The target was a DUF771 domain-containing protein.

Target sequence: MQALKVAAVPMHVKNMDKYVLVDKEAYNKLLDQTTHGRTWIMDDLRIWCGDKSIKWIKENILENPKYSRQIGRMEQQGQIIHKGRGSAWKFKASVMADFLESHWEELPW

Starting binder sequence: SNSELYRAGAPALFVLINMLRNGPYNSEKDKEELESLIKEIKKAMKKGDEKGLEEAIERGIELIIKIPQ

Modelled complex:
Amino acid sequence: MQALKVAAVPMHVKNMDKYVLVDKEAYNKLLDQTTHGRTWIMDDLRIWCGDKSIKWIKENILENPKYSRQIGRMEQQGQIIHKGRGSAWKFKASVMADFLESHWEELPW
Amino acid sequence: SNSELYRAGAPALFVLINMLRNGPYNSEKDKEELESLIKEIKKAMKKGDEKGLEEAIERGIELIIKIPQ
Repeated sequence: MQALKVAAVPMHVKNMDKYVLVDKEAYNKLLDQTTHGRTWIMDDLRIWCGDKSIKWIKENILENPKYSRQIGRMEQQGQIIHKGRGSAWKFKASVMADFLESHWEELPW
Repeated sequence: SNSELYRAGAPALFVLINMLRNGPYNSEKDKEELESLIKEIKKAMKKGDEKGLEEAIERGIELIIKIPQ
């Protein structure tokens, strides 16, 4: 990943007008480059979620009965790979980012 | 709520952490500043400190511009 000439982050805390945006397209392109075609390990997913613990990720997403059908489909399609207890987790980054965006307001941040 | 703070802060945190991991840095001072900002953003998100988060993100963006890549 390359550091771009970016002065702004899309802001969502109170409303989008509260933050200084200097080059939103460059920032979004950088974020896109970190997800498109990339494979994440658990640590990448944790950091994407704001450095949540592995336990938080497992309890609220990966092993949450609410999402078991979606997670199961992702596993069947090779988008989530975990070969058994103690094995490393692998995720297709774009798929996990899309999942998180779709369910963001449902999660217990 | 913390949901919106994490929505704003997590992308910045992701960029800064990846900058810290991948380098290069011009100086040890820039590396230390990256580490400090990462800690500040995480703290603000956990505590629901909206103003602290806004200020830290702004400083993070300035550092992203300063560090060449």

All structures and binding outcomes described here were computed, and none has been checked by experiment.

## Mutant 1: R7Y

R7Y was strongly disfavored by the calculation relative to the starting design, the initial reference. In the binder's first helix, R7 had lain against target H12 and W104 and formed salt bridges with E101 and E105. Tyrosine offered no positive charge to these glutamates, a likely reason why the mutant could not be placed reliably.

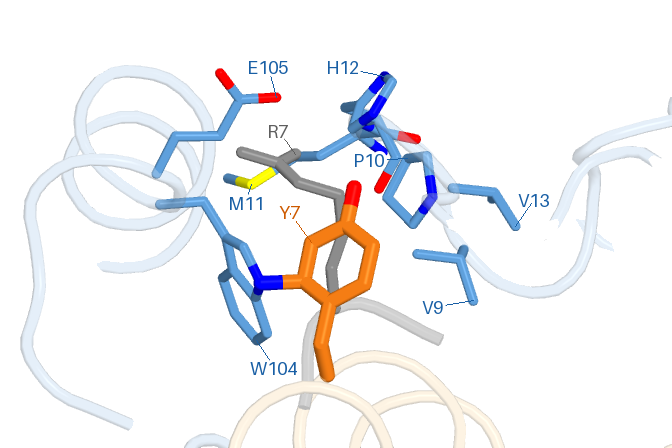
R7Y near target H12, W104 and E105, with the old side chain gray, the new one orange and target residues blue. Each close-up shows one of several predicted models, with close polar atoms joined by dashes; the description keeps to bonds found in a majority of the models.

## Mutant 2: P11V

P11V gave a much poorer predicted binder. P11, a turn further along the helix, had touched target Y27, but with valine no dependable binding mode emerged. The loss of that contact alone hardly explained so large an effect.

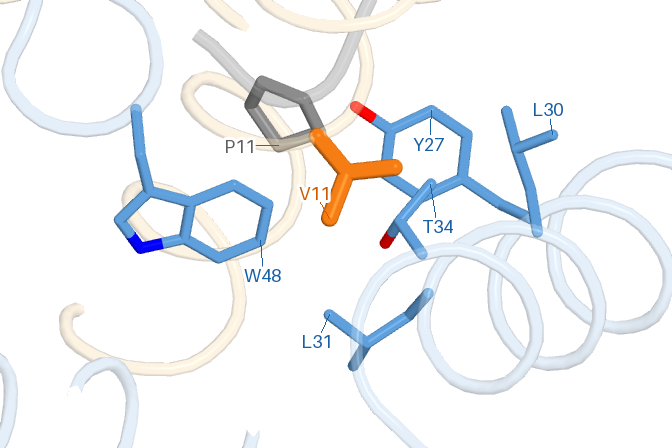
P11V near target Y27, L31 and W48.

## Mutant 3: F14Y

The calculation was indifferent to F14Y. Binder F14 had nestled among target T34, W40, I47 and W48. In a shifted complex, tyrosine still touched T34, I47 and W48 and made hydrogen bonds to R38 and W40. The site accommodated a hydroxyl group without apparent gain.

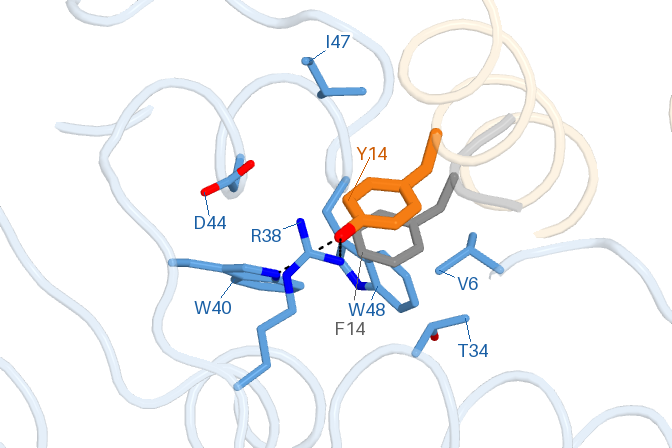
F14Y among target T34, R38, W40, I47 and W48.

## Mutant 4: Q69V

Q69V left predicted binding about the same. The binder moved somewhat, but neither glutamine nor valine at its C-terminus engaged the target consistently.

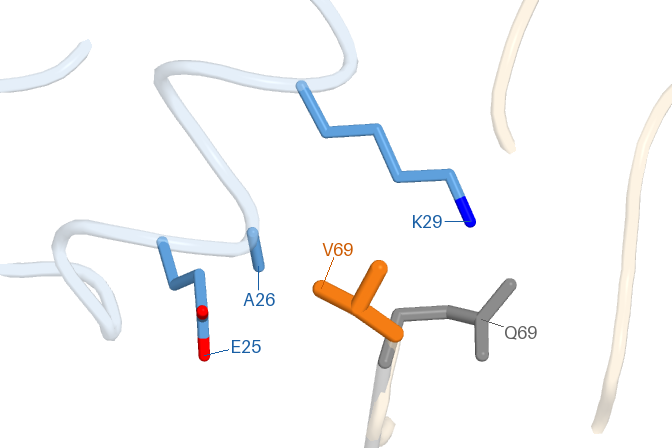
Q69V near target E25, A26 and K29, with the old binder overlaid on the new pose.

## Mutant 5: R7D

The calculation heavily disfavored R7D, and gave no trustworthy complex. Aspartate put a negative charge where arginine had paired with target E101 and E105, presumably adding repulsion to the loss of the salt bridges.

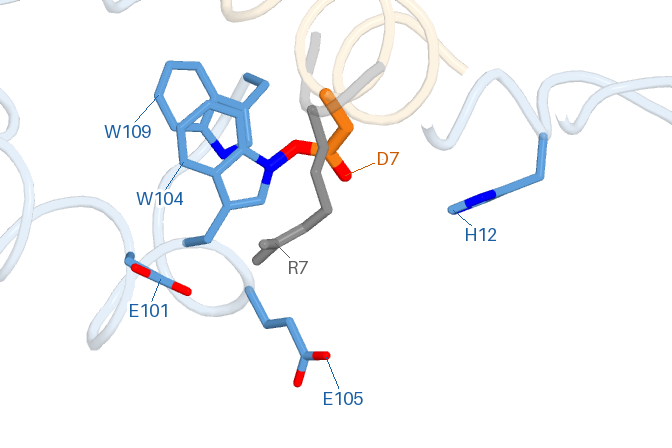
R7D near target E101, W104 and E105.

## Mutant 6: R7L

R7L was also a far poorer predicted binder, with no reliable placement. Leucine could in principle have replaced the nonpolar contact of arginine with target W104, but not its ion pairs. Hydrophobic bulk seemed insufficient here.

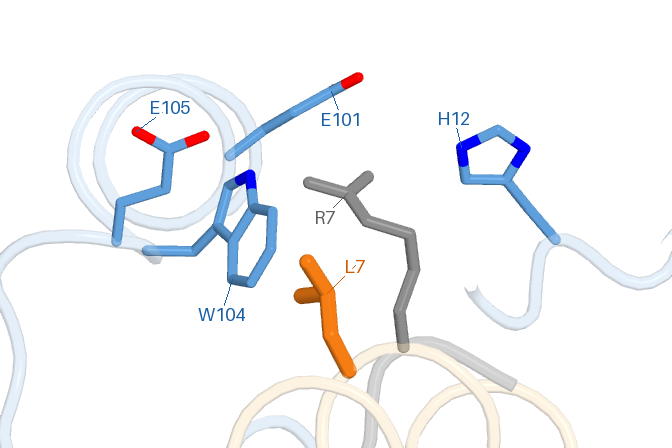
R7L near target H12, E101, W104 and E105.

## Mutant 7: V15L

V15L was favored by the calculation and became the reference. V15, in the first helix, had touched target Y27 and L30, and the longer leucine also reached L31. As the binder settled, its third helix brought I61 against target Y27 and I65 against D23. Fuller coverage of this largely hydrophobic surface probably accounted for the gain.

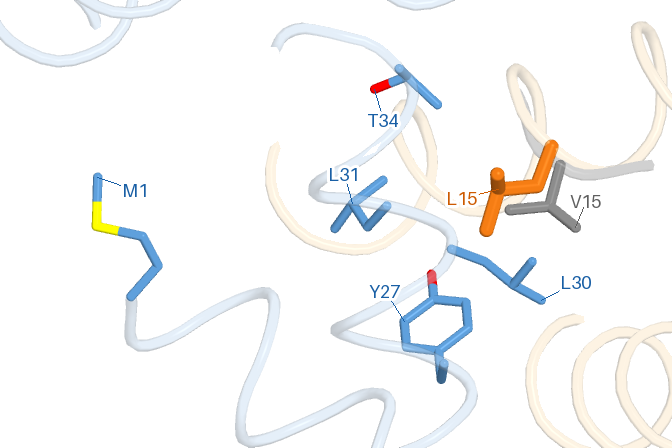
V15L beside target Y27, L30 and L31.

## Mutant 8: Y6H

On the V15L reference, Y6H made a much poorer predicted binder. Binder Y6 had spanned target G50, K52 and W109, whereas histidine touched only W109. Binder M45 also lost target G50, suggesting that in this arrangement the larger ring helped hold the binder against that loop.

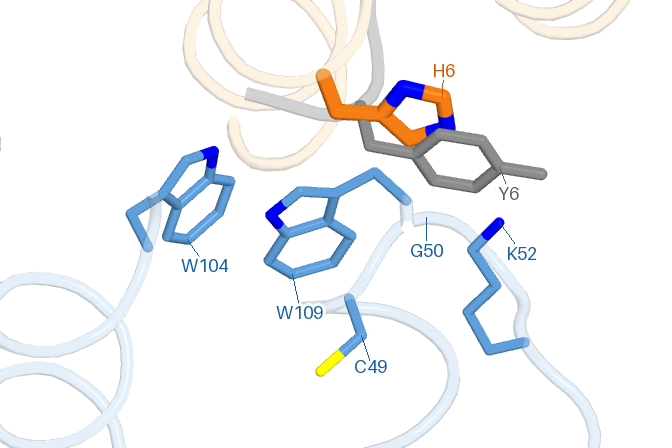
Y6H near target G50, K52 and W109.

## Mutant 9: S3P

S3P was disfavored by the calculation. At the start of the first helix, proline preserved the backbone hydrogen bond to target W104 and the contact with W109. It lacked the serine hydroxyl, however, and the missing hydrogen bond to target E105 was the likely cost.

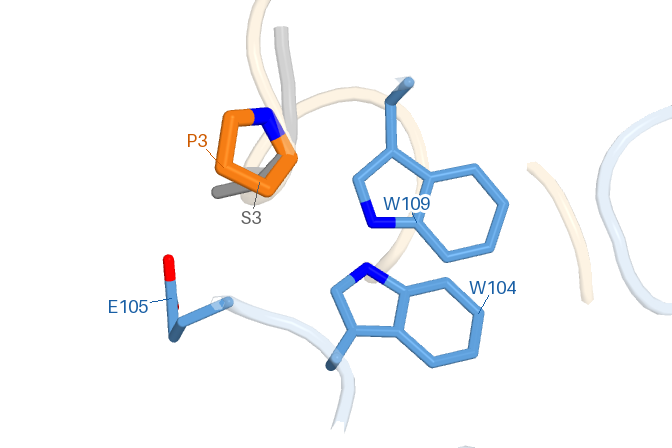
S3P beside target W104, E105 and W109.

## Mutant 10: Y6L

Y6L yielded a poorer predicted binder. Leucine gave up target G50 and K52 and lay against W104 and W109 instead. The binder was displaced, and its S3 lost the hydrogen bonds to target W104 and E105. Binder E4 moved away from the like-charged target E105, but this relief apparently did not compensate.

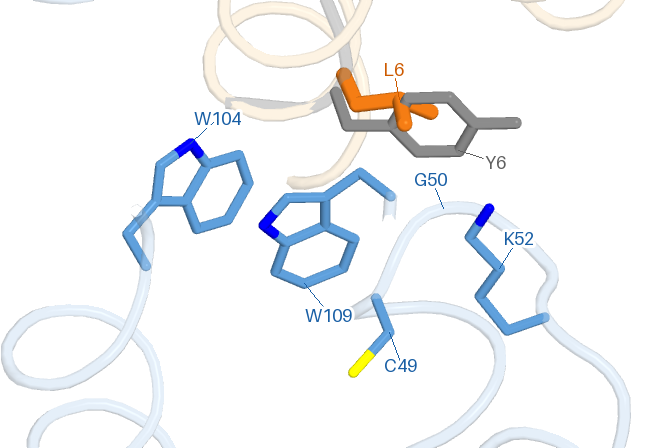
Y6L near target G50, K52, W104 and W109.

## Mutant 11: F14R

F14R was neither favored nor disfavored. In the reference, F14 touched target T34, W40, D44, I47 and W48. Arginine retained only W48, adding a hydrogen bond to its backbone. The binder repositioned, loosening contacts with target L31 and W109, while its E58 paired with target K18 and its E4 left target E105. These gains and losses may have cancelled.

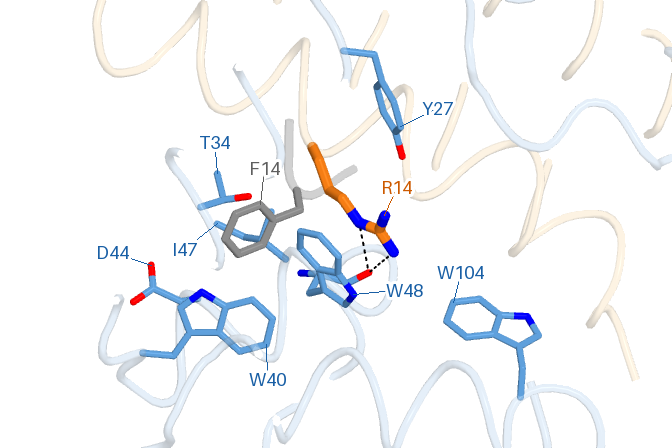
F14R near target T34, W40, I47 and W48.

## Mutant 12: F14I

F14I was strongly disfavored. Isoleucine met the same target residues as phenylalanine, T34, W40, D44, I47 and W48, yet the binder adopted a different orientation. The contacts did not explain the penalty, although a branched side chain may have fitted less well than a flat one.

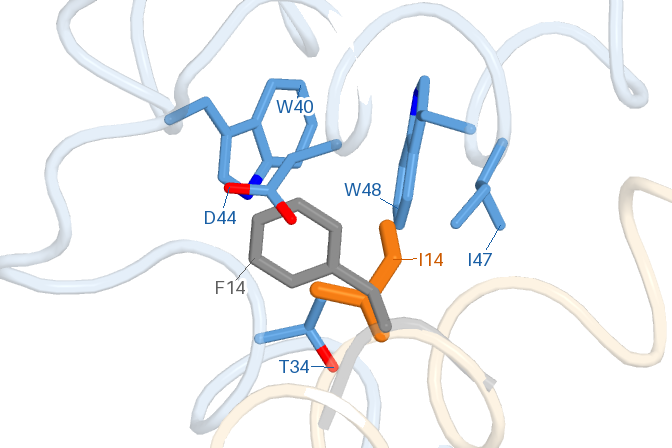
F14I among target T34, W40, D44, I47 and W48, with the old binder overlaid on the new pose.

## Mutant 13: A10T

A10T was a poorer predicted binder than the reference. A10, in the first helix, had only grazed the target from I47 to G50. Threonine rested against G50, but the binder moved, and its M45 and I65 lost target G50 and D23, respectively. There seemed to be little room for a larger side chain.

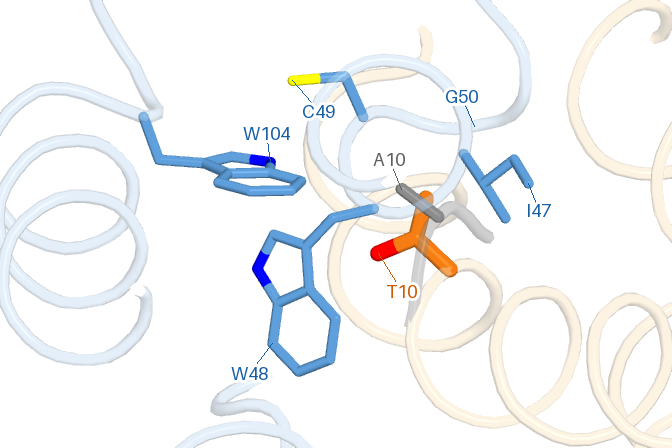
A10T facing target I47, W48, C49 and G50.

## Mutant 14: E62V

E62V made no appreciable difference to the prediction. Neither residue at this position in the third helix had a lasting partner on the target. A shift separated binder E4 from target E105, without evident benefit.

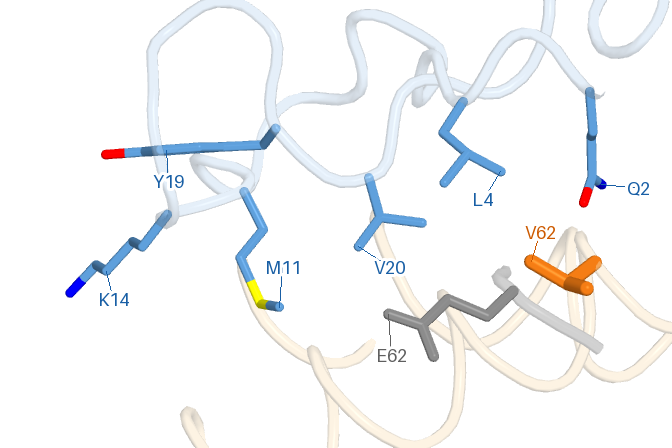
E62V near target K14, Y19 and V20.

## Mutant 15: F14M

The calculation strongly disfavored F14M and could not settle on a credible complex. Flexible methionine replaced the ring that had sat among target W40, I47 and W48. With tyrosine and arginine tolerated and isoleucine penalized, the site appeared to prefer a planar group over hydrophobicity alone.

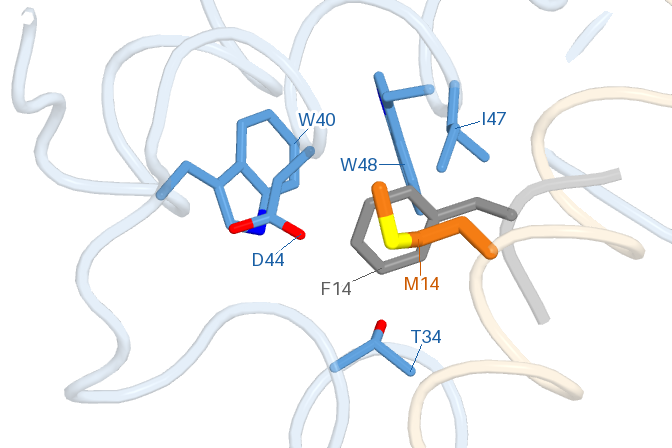
F14M among target T34, W40, I47 and W48.

## Mutant 16: P11R

P11R produced a better predicted binder and was carried forward with V15L as the new reference. Proline had by now been touching target L31. Arginine kept that contact, lay against W48, hydrogen-bonded to its backbone and formed a salt bridge with E101. Its length and charged tip probably gave it partners unavailable to proline or valine.

The interface adjusted around it. Binder Y6 gained hydrogen bonds to the backbone of target C49 and G50 but left K52. Binder R7 moved against target E101 and lost its salt bridge to E105, and binder S3 left target W109.

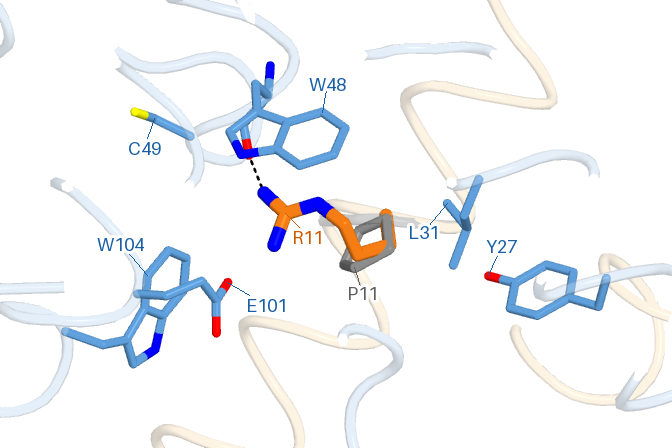
P11R near target L31, W48 and E101.

## Mutant 17: R7I

R7I was a far poorer predicted binder than the new reference. Isoleucine found nonpolar contacts with target P10, W104 and W109 but forfeited the salt bridge to E101. As the binder shifted, its S3 lost the hydrogen bonds to target W104 and E105, and its Y6 the one to C49. New contacts elsewhere and the neighboring binder R11 seemed unable to make up for R7.

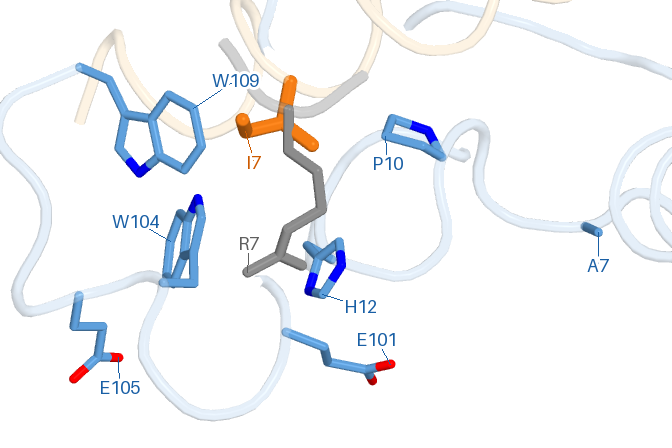
R7I near target P10, E101, W104 and W109.

## Mutant 18: Y6H

On the P11R/V15L reference, Y6H was favored by the calculation and was kept. Histidine retained the contact with target W109 and the hydrogen bond to the C49 backbone, but released G50. Binder L13 slid from target G50 to I47, while binder K42 lost its salt bridge to target D51 and binder E58 its contact with target H12.

These contacts did not readily explain the gain. The same mutation had been strongly disfavored before P11R, so the arginine may have seated the helix in a way that suited the smaller ring.

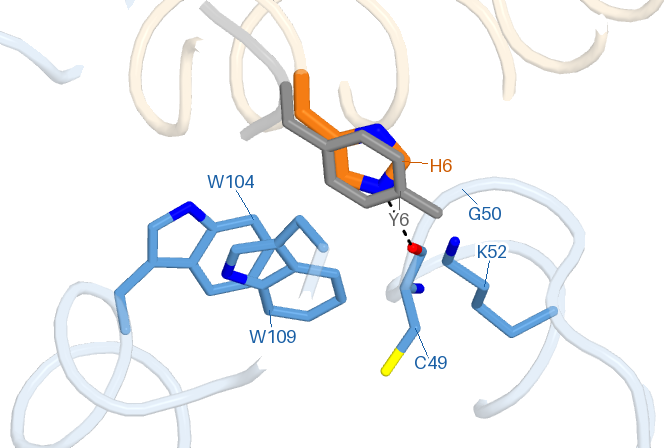
Y6H near target C49, G50 and W109.

## Mutant 19: A8D

Predicted binding was essentially unchanged by A8D, and the reference stood. A8, in the first helix, had just brushed target M16 and Y19, and aspartate found no regular partner, consistent with a peripheral position.

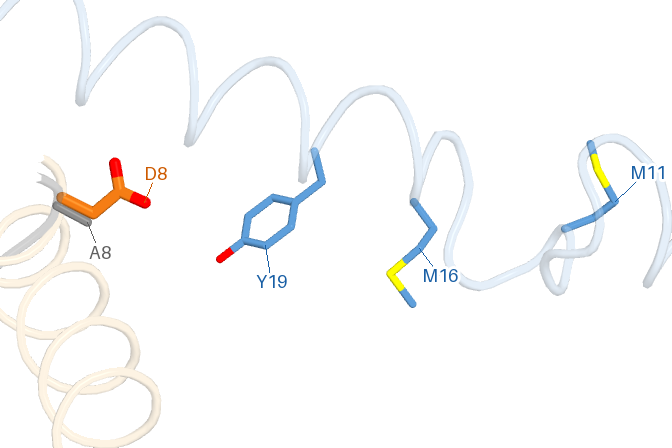
A8D near target M11, M16 and Y19.

## What the predictions favored

The best design, Y6H/P11R/V15L, was a far better predicted binder than the start, and its interface was modelled with confidence.

Final binder sequence: SNSELHRAGARALFLLINMLRNGPYNSEKDKEELESLIKEIKKAMKKGDEKGLEEAIERGIELIIKIPQ

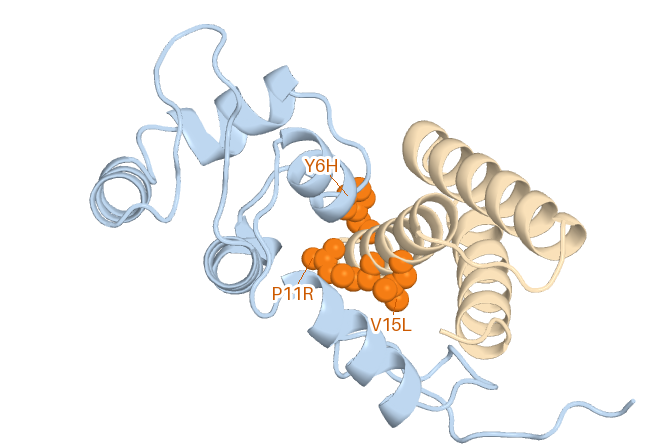
The final complex, with the target pale blue, the binder pale orange and the side chains that differ from the start as orange spheres.

The binder's first helix carried most of the interface. Near its start, the predictions favored S3 hydrogen-bonding to target W104 and E105, and R7 lying against W104 while pairing with E101 and E105. Arginine at position 11 reached target L31 and W48. Histidine at position 6, beside target C49 and W109, was preferred to tyrosine only once that arginine was present.

Further along, the predictions favored a planar side chain at position 14, where phenylalanine met target W40, I47 and W48, and leucine at position 15 against target Y27, L30 and L31. Binder L13 and I17 covered target I47, R21 paired with target D43, and I61, I64 and I65 gathered around target Y27, although these positions were not varied.

The changes to avoid, by the calculation, were uncharged or acidic residues at binder position 7, proline at 3, leucine at 6, valine at 11, isoleucine or methionine at 14, and threonine in place of the small alanine at 10.